# Varying a minibinder against a septum formation inhibitor

The starting design is an 82-residue minibinder with three helices, two of which lie against its target, a septum formation inhibitor from Enterobacteriaceae. All structures and outcomes here come from computing and comparing modelled complexes, and none is measured.

Target sequence: MSNTPIELKGSSFTLSVVHLHDANPEVIRQALEDKIAQAPAFLRHAPVVVNIASIEEEVEWRAINEAIAATGLRIMGVSGCKIPRLKTEIDRAGIPLLTEGKEKASRPAPSEPTRRRQLLVRSQKRV

Starting binder: SRRELRRLMRHTRGFAKEFLELIKKNLEEGELSRRYAEKMIRTFADANLEAISHLPFSRASKREYRRLVRRLEREIRREAFQ

The two are predicted to dock like this:
Amino acid sequence: MSNTPIELKGSSFTLSVVHLHDANPEVIRQALEDKIAQAPAFLRHAPVVVNIASIEEEVEWRAINEAIAATGLRIMGVSGCKIPRLKTEIDRAGIPLLTEGKEKASRPAPSEPTRRRQLLVRSQKRV
Amino acid sequence: SRRELRRLMRHTRGFAKEFLELIKKNLEEGELSRRYAEKMIRTFADANLEAISHLPFSRASKREYRRLVRRLEREIRREAFQ
């Protein structure tokens, strides 16, 4: 299996995050059931954050929510939503929209190169 | 076994630590309300309490695990809302 519609991230010290790469509810449900079947039994009821950063098409949140809930997983938040209408649906459903693990800022802080670089070279004191 | 219980408890503590950081970050950034943070904390506890019910541990081991989960819940709530 070189490609899967679902990526489940978890470790002894990592929050369980379900990354969705396919918006089809039945694909989501089946992929999650397959992952849960291969994992320790307690995972079936685990709390998860659902990351939908890879979902770029208009979809019905209700259908995705129901598919995930049918597996027994407990959605406690959604991260990575880029689609305004979908954000509204998630918020209306009472599910927190979250920011998790930010990558290095992609917004250019280069507009402030002197701020960061100059602070790092504070030893520029005139001798 | 006892070894398996200790492994599960270590995992749960690690999860709780990262979970707390997620909540604190989102509260600080104004993206998470106190009400929703409390809902997340309750879900963390309830999910783990239900999960242990389905595992083949002794009654004493399950009781010990449940005590850990409730303690972590209290600590997360205290730290998140201090």
């Amino acid at each position: 299996m070189s490609n899967t519609p679902i990526e489940l991230k978890g470790s002894s010290f990592t929050l369980s995050v379900v990354h969705l790469h396919d918006a089809n509810p039945e694909v989501i449900r089946q992929a999650l059931e397959d992952k849960i079947a291969q994992a320790p039994a307690f995972l079936r009821h685990a709390p998860v954050v659902v990351n939908i950063a890879s979902i770029e098409e208009e979809v019905e949140w209700r259908a995705i929510n129901e598919a995930i809930a049918a597996t027994g997983l407990r959605i406690m938040g959604v991260s990575g939503c880029k689609i305004p209408r979908l954000k509204t649906e998630i918020d209306r459903a009472g599910i927190p929209l979250l920011t998790e693990g930010k990558e290095k800022a992609s917004r250019p802080a280069p507009s402030e190169p002197t701020r960061r670089r100059q602070l790092l070279v504070r030893s520029q004191k005139r001798v | 076994s006892r070894r398996e219980l200790r492994r599960l408890m270590r995992h749960t503590r690690g999860f709780a630590k990262e979970f707390l950081e997620l909540i604190k970050k989102n509260l600080e950034e104004g993206e998470l309300s106190r009400r929703y943070a409390e809902k997340m904390i309750r879900t963390f506890a309830d999910a783990n309490l239900e999960a242990i019910s389905h595992l083949p541990f002794s009654r004493a081991s399950k009781r010990e695990y449940r005590r850990l989960v409730r303690r972590l819940e209290r600590e997360i709530r205290r730290e998140a809302f201090q």

On binder helix 1, Leu8 and His11 meet target Phe42, Phe15 and Phe19 cover target Leu15 and Met76, and Glu18 and Asn26 hydrogen-bond to the target backbone. On helix 2, Tyr36 and Met40 rest against target Pro96, and Glu50 forms a salt bridge with target Arg74. Each mutant is built on the incumbent, the best binder so far.

## Mutant 1

With glutamate in place of Lys17 and proline in place of Leu55, computed binding goes up sharply, and the mutant becomes the incumbent. Glu17 only grazes target Arg117 and Gln118, while Pro55 gives up leucine's packing against target Ala41 and Phe42. The binder shifts, bringing Glu18 against target Leu15. These contacts do not readily explain so large a gain.

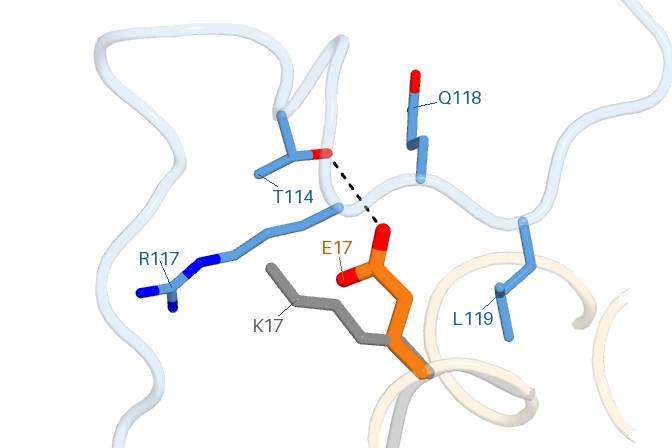
Glutamate (orange) in place of Lys17 (gray, old binder overlaid on the new pose), near target Arg117 and Gln118 (blue). Each close-up shows one of several predicted models, with close polar atoms joined by dashes; some don't hold up in repeat predictions, and the text doesn't count them.

## Mutant 2

Threonine in place of Lys25, tyrosine in place of Thr43 and serine in place of Ile76 put this mutant far behind in the prediction. Lys25 had lain against target Thr99 and Gly101, and Thr43 against target Met76, but the mutant cannot be placed reliably. Tyrosine may crowd the interface, or serine may loosen the binder's core. The incumbent stays.

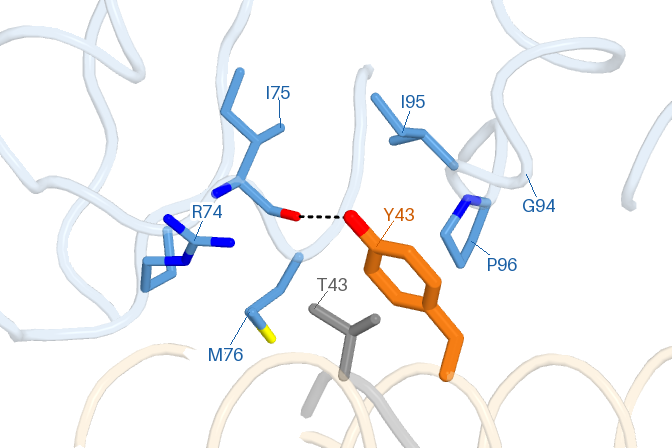
Tyrosine in place of Thr43, with target Arg74, Met76 and Pro96.

## Mutant 3

Valine in place of Leu8, asparagine in place of Tyr36 and aspartate in place of Glu50 lower computed binding and are dropped. Asn36 still meets target Pro96 but lacks tyrosine's hydrogen bond to the target backbone at Asp91. Val8 reaches target Phe42, and Asp50 pairs with target Arg74. However, the binder moves and His11 loses its hold on target Ser12, which may outweigh those gains.

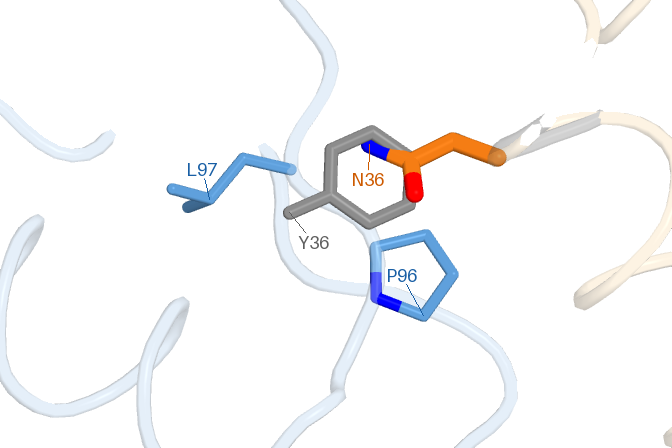
Asparagine in place of Tyr36, with the old binder overlaid, beside target Pro96 and Leu97.

## Mutant 4

Carrying arginine in place of Lys25, asparagine in place of Tyr36 and glutamine in place of Ala51, this mutant comes out ahead in the prediction and becomes the incumbent. Where alanine hardly reached the target, Gln51 hydrogen-bonds to the backbone of target Ala41, Phe42 and Arg44. Arg25 and Asn36 make less contact than their predecessors, but binder Asn26 and Glu29 gain hydrogen bonds to target Thr99. Glutamine's long reach and amide plausibly suit exposed backbone, although its contribution is not isolated.

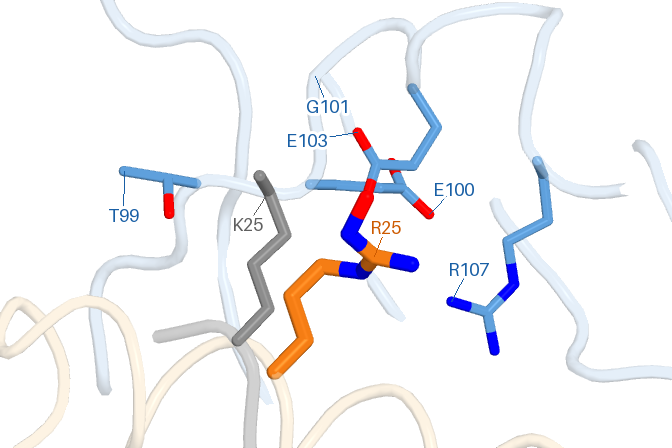
Arginine in place of Lys25, near target Thr99, Gly101 and Glu103.

## Mutant 5

With threonine in place of Leu8, tryptophan in place of Glu50 and tyrosine in place of Arg71, computed binding goes down, so the incumbent stands. Trp50 stays against target His45 but cannot keep the salt bridge to target Arg74, and binder Glu29 and Gln51 lose bonds to target Thr99 and Ala41, respectively. New contacts from Tyr71 to target Leu119 and Arg122 apparently fail to compensate.

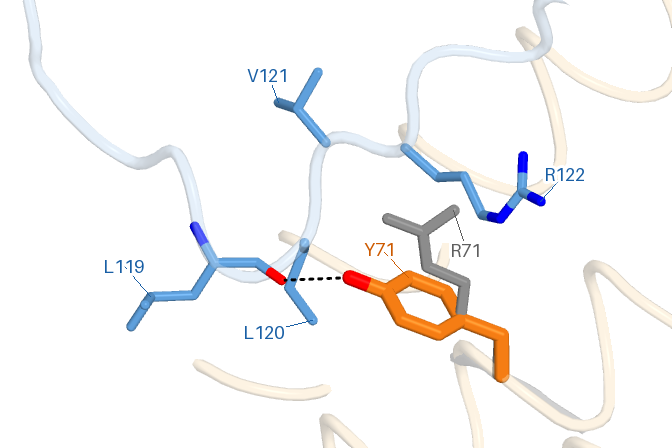
Tyrosine in place of Arg71, with target Leu119 through Arg122.

## Mutant 6

Tyrosine in place of Arg7, phenylalanine in place of Leu8 and valine in place of Leu32 send computed binding steeply down, and none is kept. Both rings lie against target Phe42, and Val32 preserves the contact with target Leu98. Yet the binder shifts, parting Phe15 from target Met76 and Glu18 from target Thr14. The adjacent bulky rings may lever helix 1 out of position.

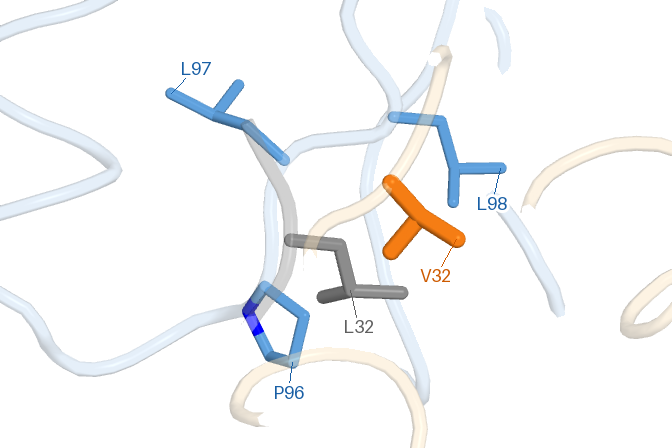
Valine in place of Leu32, beside target Pro96, Leu97 and Leu98.

## Mutant 7

Glutamine in place of Phe15, aspartate in place of Glu18 and alanine in place of Phe19 raise computed binding, giving a new incumbent. Asp18 retains the hydrogen bond to the backbone of target Leu15 and adds a salt bridge to target Arg107. Gln15 keeps only target Pro47 among its former partners, and Ala19 scarcely reaches target Met76. The new charge pair may repay the lost aromatic packing, or smaller side chains may let the helix settle better.

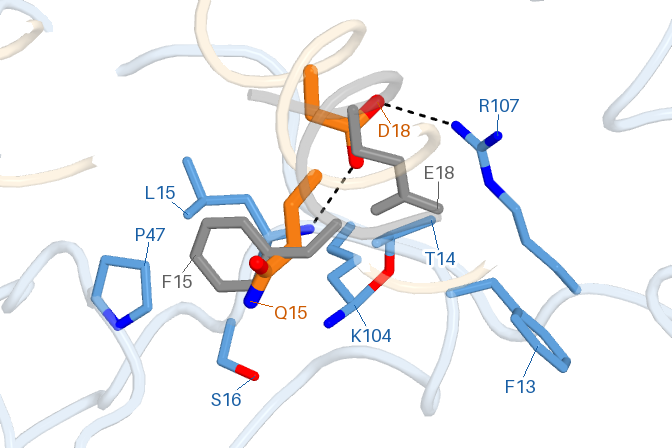
Glutamine in place of Phe15 and aspartate in place of Glu18, among target Thr14, Leu15, Pro47 and Arg107.

## Mutant 8

Asparagine in place of Arg13, tyrosine in place of Lys39 and glutamate in place of Asp46 leave the prediction about level, and the incumbent remains. Tyr39 trades a hydrogen bond to the backbone of target Gly94 for packing against target Pro96, while Glu46 forms a salt bridge with target Arg74. The gains and the loss may cancel.

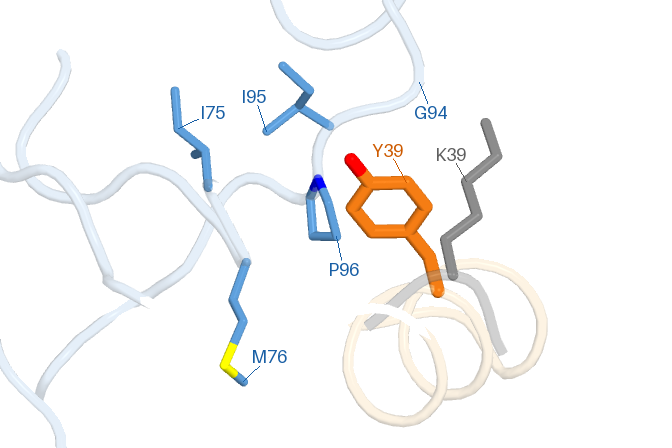
Tyrosine in place of Lys39, near target Gly94 and Pro96.

## Mutant 9

With alanine in place of Arg10, valine in place of Leu32 and aspartate in place of Glu75, computed binding hardly moves, and nothing is carried forward. Binder positions 10 and 75 only brush the target before and after. Val32 settles against target Leu98, perhaps offsetting hydrogen bonds lost at target Thr99.

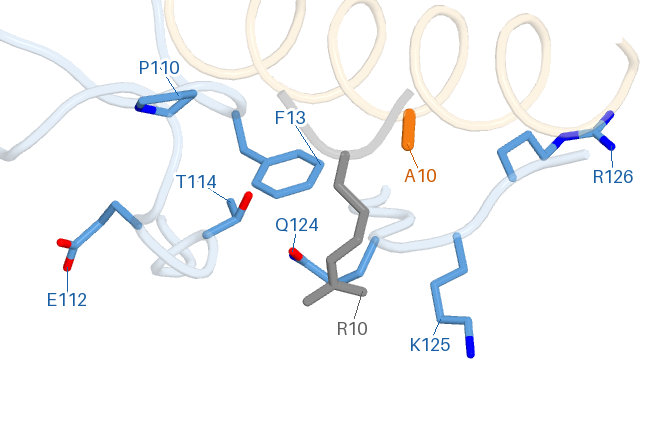
Alanine in place of Arg10, with target Phe13, Pro110 and Glu112.

## Mutant 10

Valine in place of Ala19 and leucine in place of Pro55 roughly tie with the incumbent in the prediction and are not adopted. Val19 fits more closely against target Leu15 and Met76, and Leu55 regains target Ala41, while binder His54 loses its hydrogen bond to target His45. The added hydrophobic contact brings no evident net benefit.

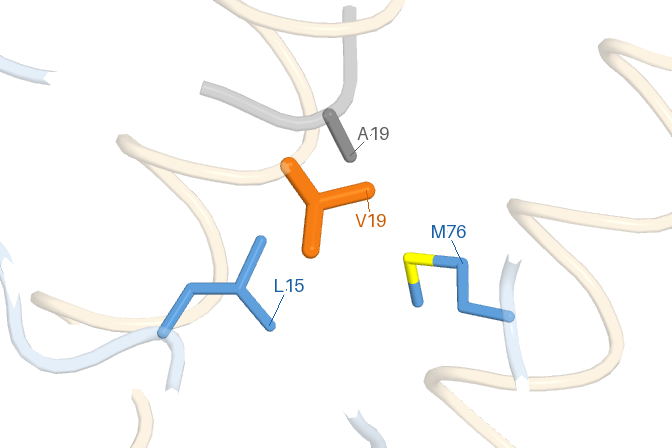
Valine in place of Ala19, beside target Leu15 and Met76.

## Mutant 11

The mutant with tryptophan in place of Asn36, serine in place of Thr43 and methionine in place of Glu75 comes out behind in the prediction and is set aside. Trp36 spreads beyond target Pro96 onto Asp91, Gly94 and Ile95. The binder shifts, Lys39 loses its bond to the backbone of target Gly94, and Ser43 lacks threonine's contact with target Arg74. The large ring may displace helix 2, or threonine's methyl group may be missed.

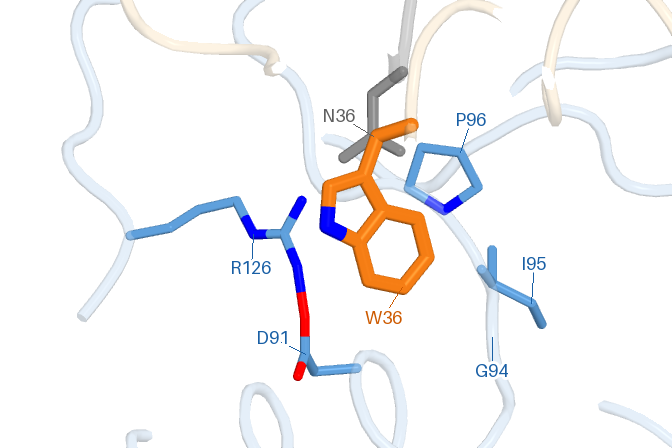
Tryptophan in place of Asn36, with target Asp91, Gly94, Ile95 and Pro96.

## Mutant 12

Arginine in place of Glu17 and aspartate in place of Glu50 leave computed binding essentially unchanged, and the incumbent holds. Arg17 exchanges packing against target Leu120 for a hydrogen bond to the backbone of target Phe13. Asp50 turns from target His45 to a salt bridge with target Arg74. Tolerance of the charge reversal suggests that binder position 17 need not be acidic.

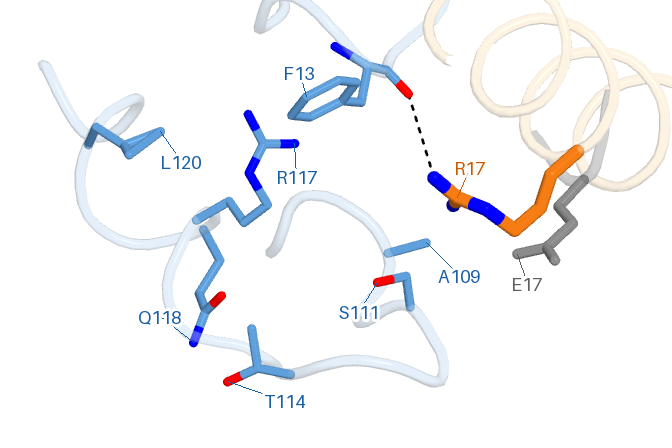
Arginine in place of Glu17, near target Phe13, Arg117 and Leu120.

## Mutant 13

Threonine in place of Arg10 and glutamine in place of Glu31 make no clear difference to the prediction, so neither is retained. Thr10 sits closer to target Phe13. Gln31 keeps the contact with target Thr99, adds target Leu98 and bonds to the backbone of target Leu97. The contacts do not explain why these additions bring no gain.

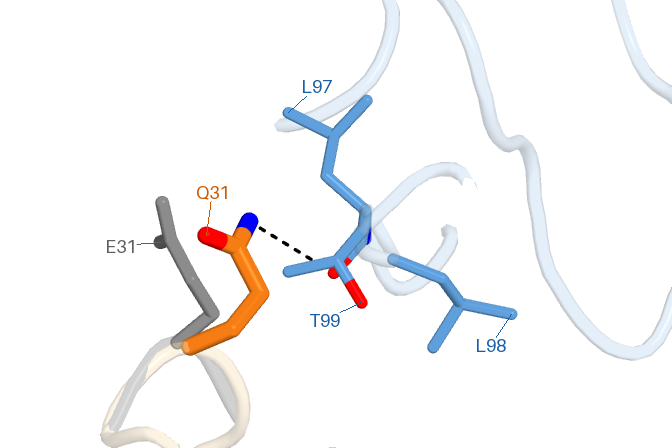
Glutamine in place of Glu31, with the old binder overlaid, beside target Leu97, Leu98 and Thr99.

## Mutant 14

With lysine in place of Arg13, aspartate in place of Asn26 and proline in place of Arg78, computed binding falls far below that of the incumbent, which stays. Asp26 keeps its hydrogen bonds to target Thr99, but both it and binder Leu22 leave target Leu98. Binder positions 13 and 78 have no lasting target contact in either form. A charge beside the hydrophobic leucine may be costly, or proline may disrupt helix 3.

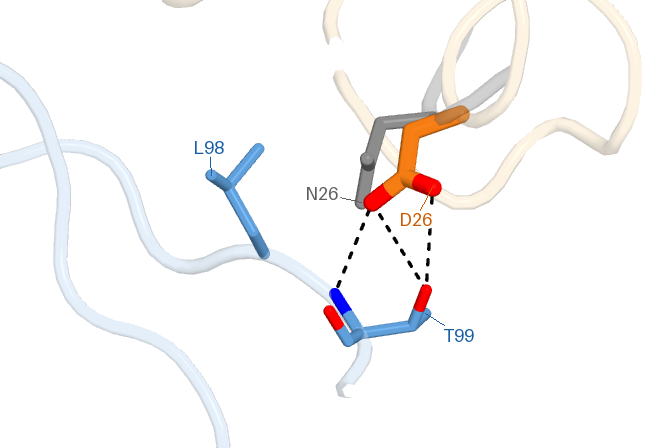
Aspartate in place of Asn26, with target Leu98 and Thr99.

## Mutant 15

Alanine in place of Glu17 and valine in place of Glu75 come out about even in the prediction, leaving the incumbent in place. Glu17 had rested against target Leu120 and Glu75 had skimmed it, whereas neither replacement holds a contact. Although the binder shifts, these interactions appear dispensable.

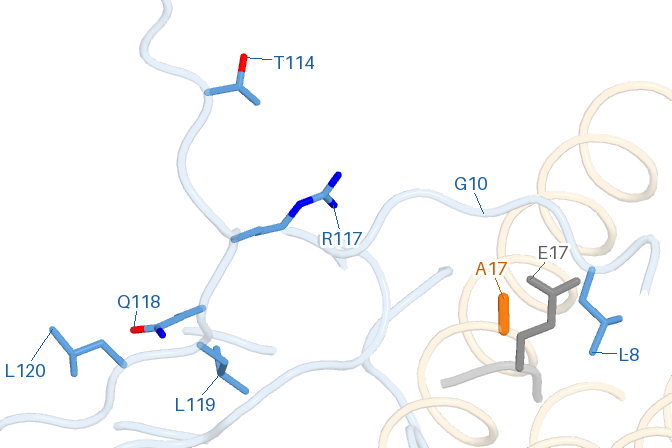
Alanine in place of Glu17, near target Arg117, Gln118 and Leu120.

## Mutant 16

Given tyrosine in place of His11 and lysine in place of Asn48, computed binding holds roughly steady, and the incumbent is kept. Tyr11 preserves packing against target Ser12, Phe13 and Phe42 but loses histidine's hydrogen bond to the Ser12 backbone. In the shifted pose, binder Gln15 supplies such a bond and Lys48 meets target Pro47, which may compensate.

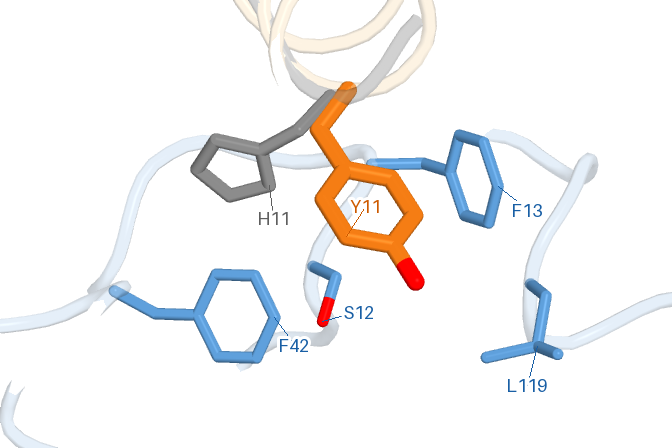
Tyrosine in place of His11, with the old binder overlaid, among target Ser12, Phe13 and Phe42.

## The final design

The best design overall is mutant 7, which comes out far ahead of the start in the prediction and has a confidently modelled interface. It carries Glu17 and Pro55 from mutant 1, Arg25, Asn36 and Gln51 from mutant 4, and its own Gln15, Asp18 and Ala19.

Final binder: SRRELRRLMRHTRGQAEDALELIKRNLEEGELSRRNAEKMIRTFADANLEQISHPPFSRASKREYRRLVRRLEREIRREAFQ

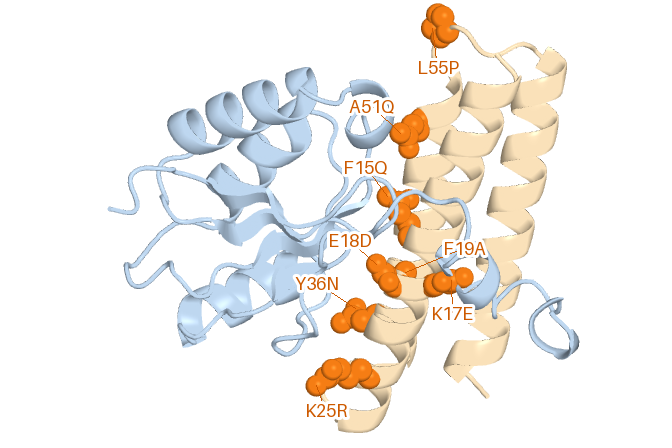
The final complex, with the target pale blue, the binder pale orange and side chains that differ from the start as orange spheres.

## What this target wants from a binder

The predictions favor polar side chains that reach the target's backbone around a modest hydrophobic center. On helix 1, this means aspartate at 18 for target Leu15 and Arg107, and a neutral amide at 26 for target Leu98 and Thr99. A ring at 11, either histidine or tyrosine, covers target Phe13 and Phe42. On helix 2, glutamine at 51 bonds to the backbone of target Ala41 and Phe42, while binder Met40, Thr43, Phe44 and Ala47 supply nonpolar surface across target Pro47, Met76, Pro96 and Leu98. Either acidic residue serves at binder position 50, positions 15 and 19 need no aromatic ring, and positions 10, 17 and 75 tolerate variety.

The predictions disfavor designs with paired aromatic rings at binder positions 7 and 8, tryptophan at 36 or 50, tyrosine at 43, aspartate at 26 or proline within helix 3. Because every mutation came with others, these preferences are inferences from combinations.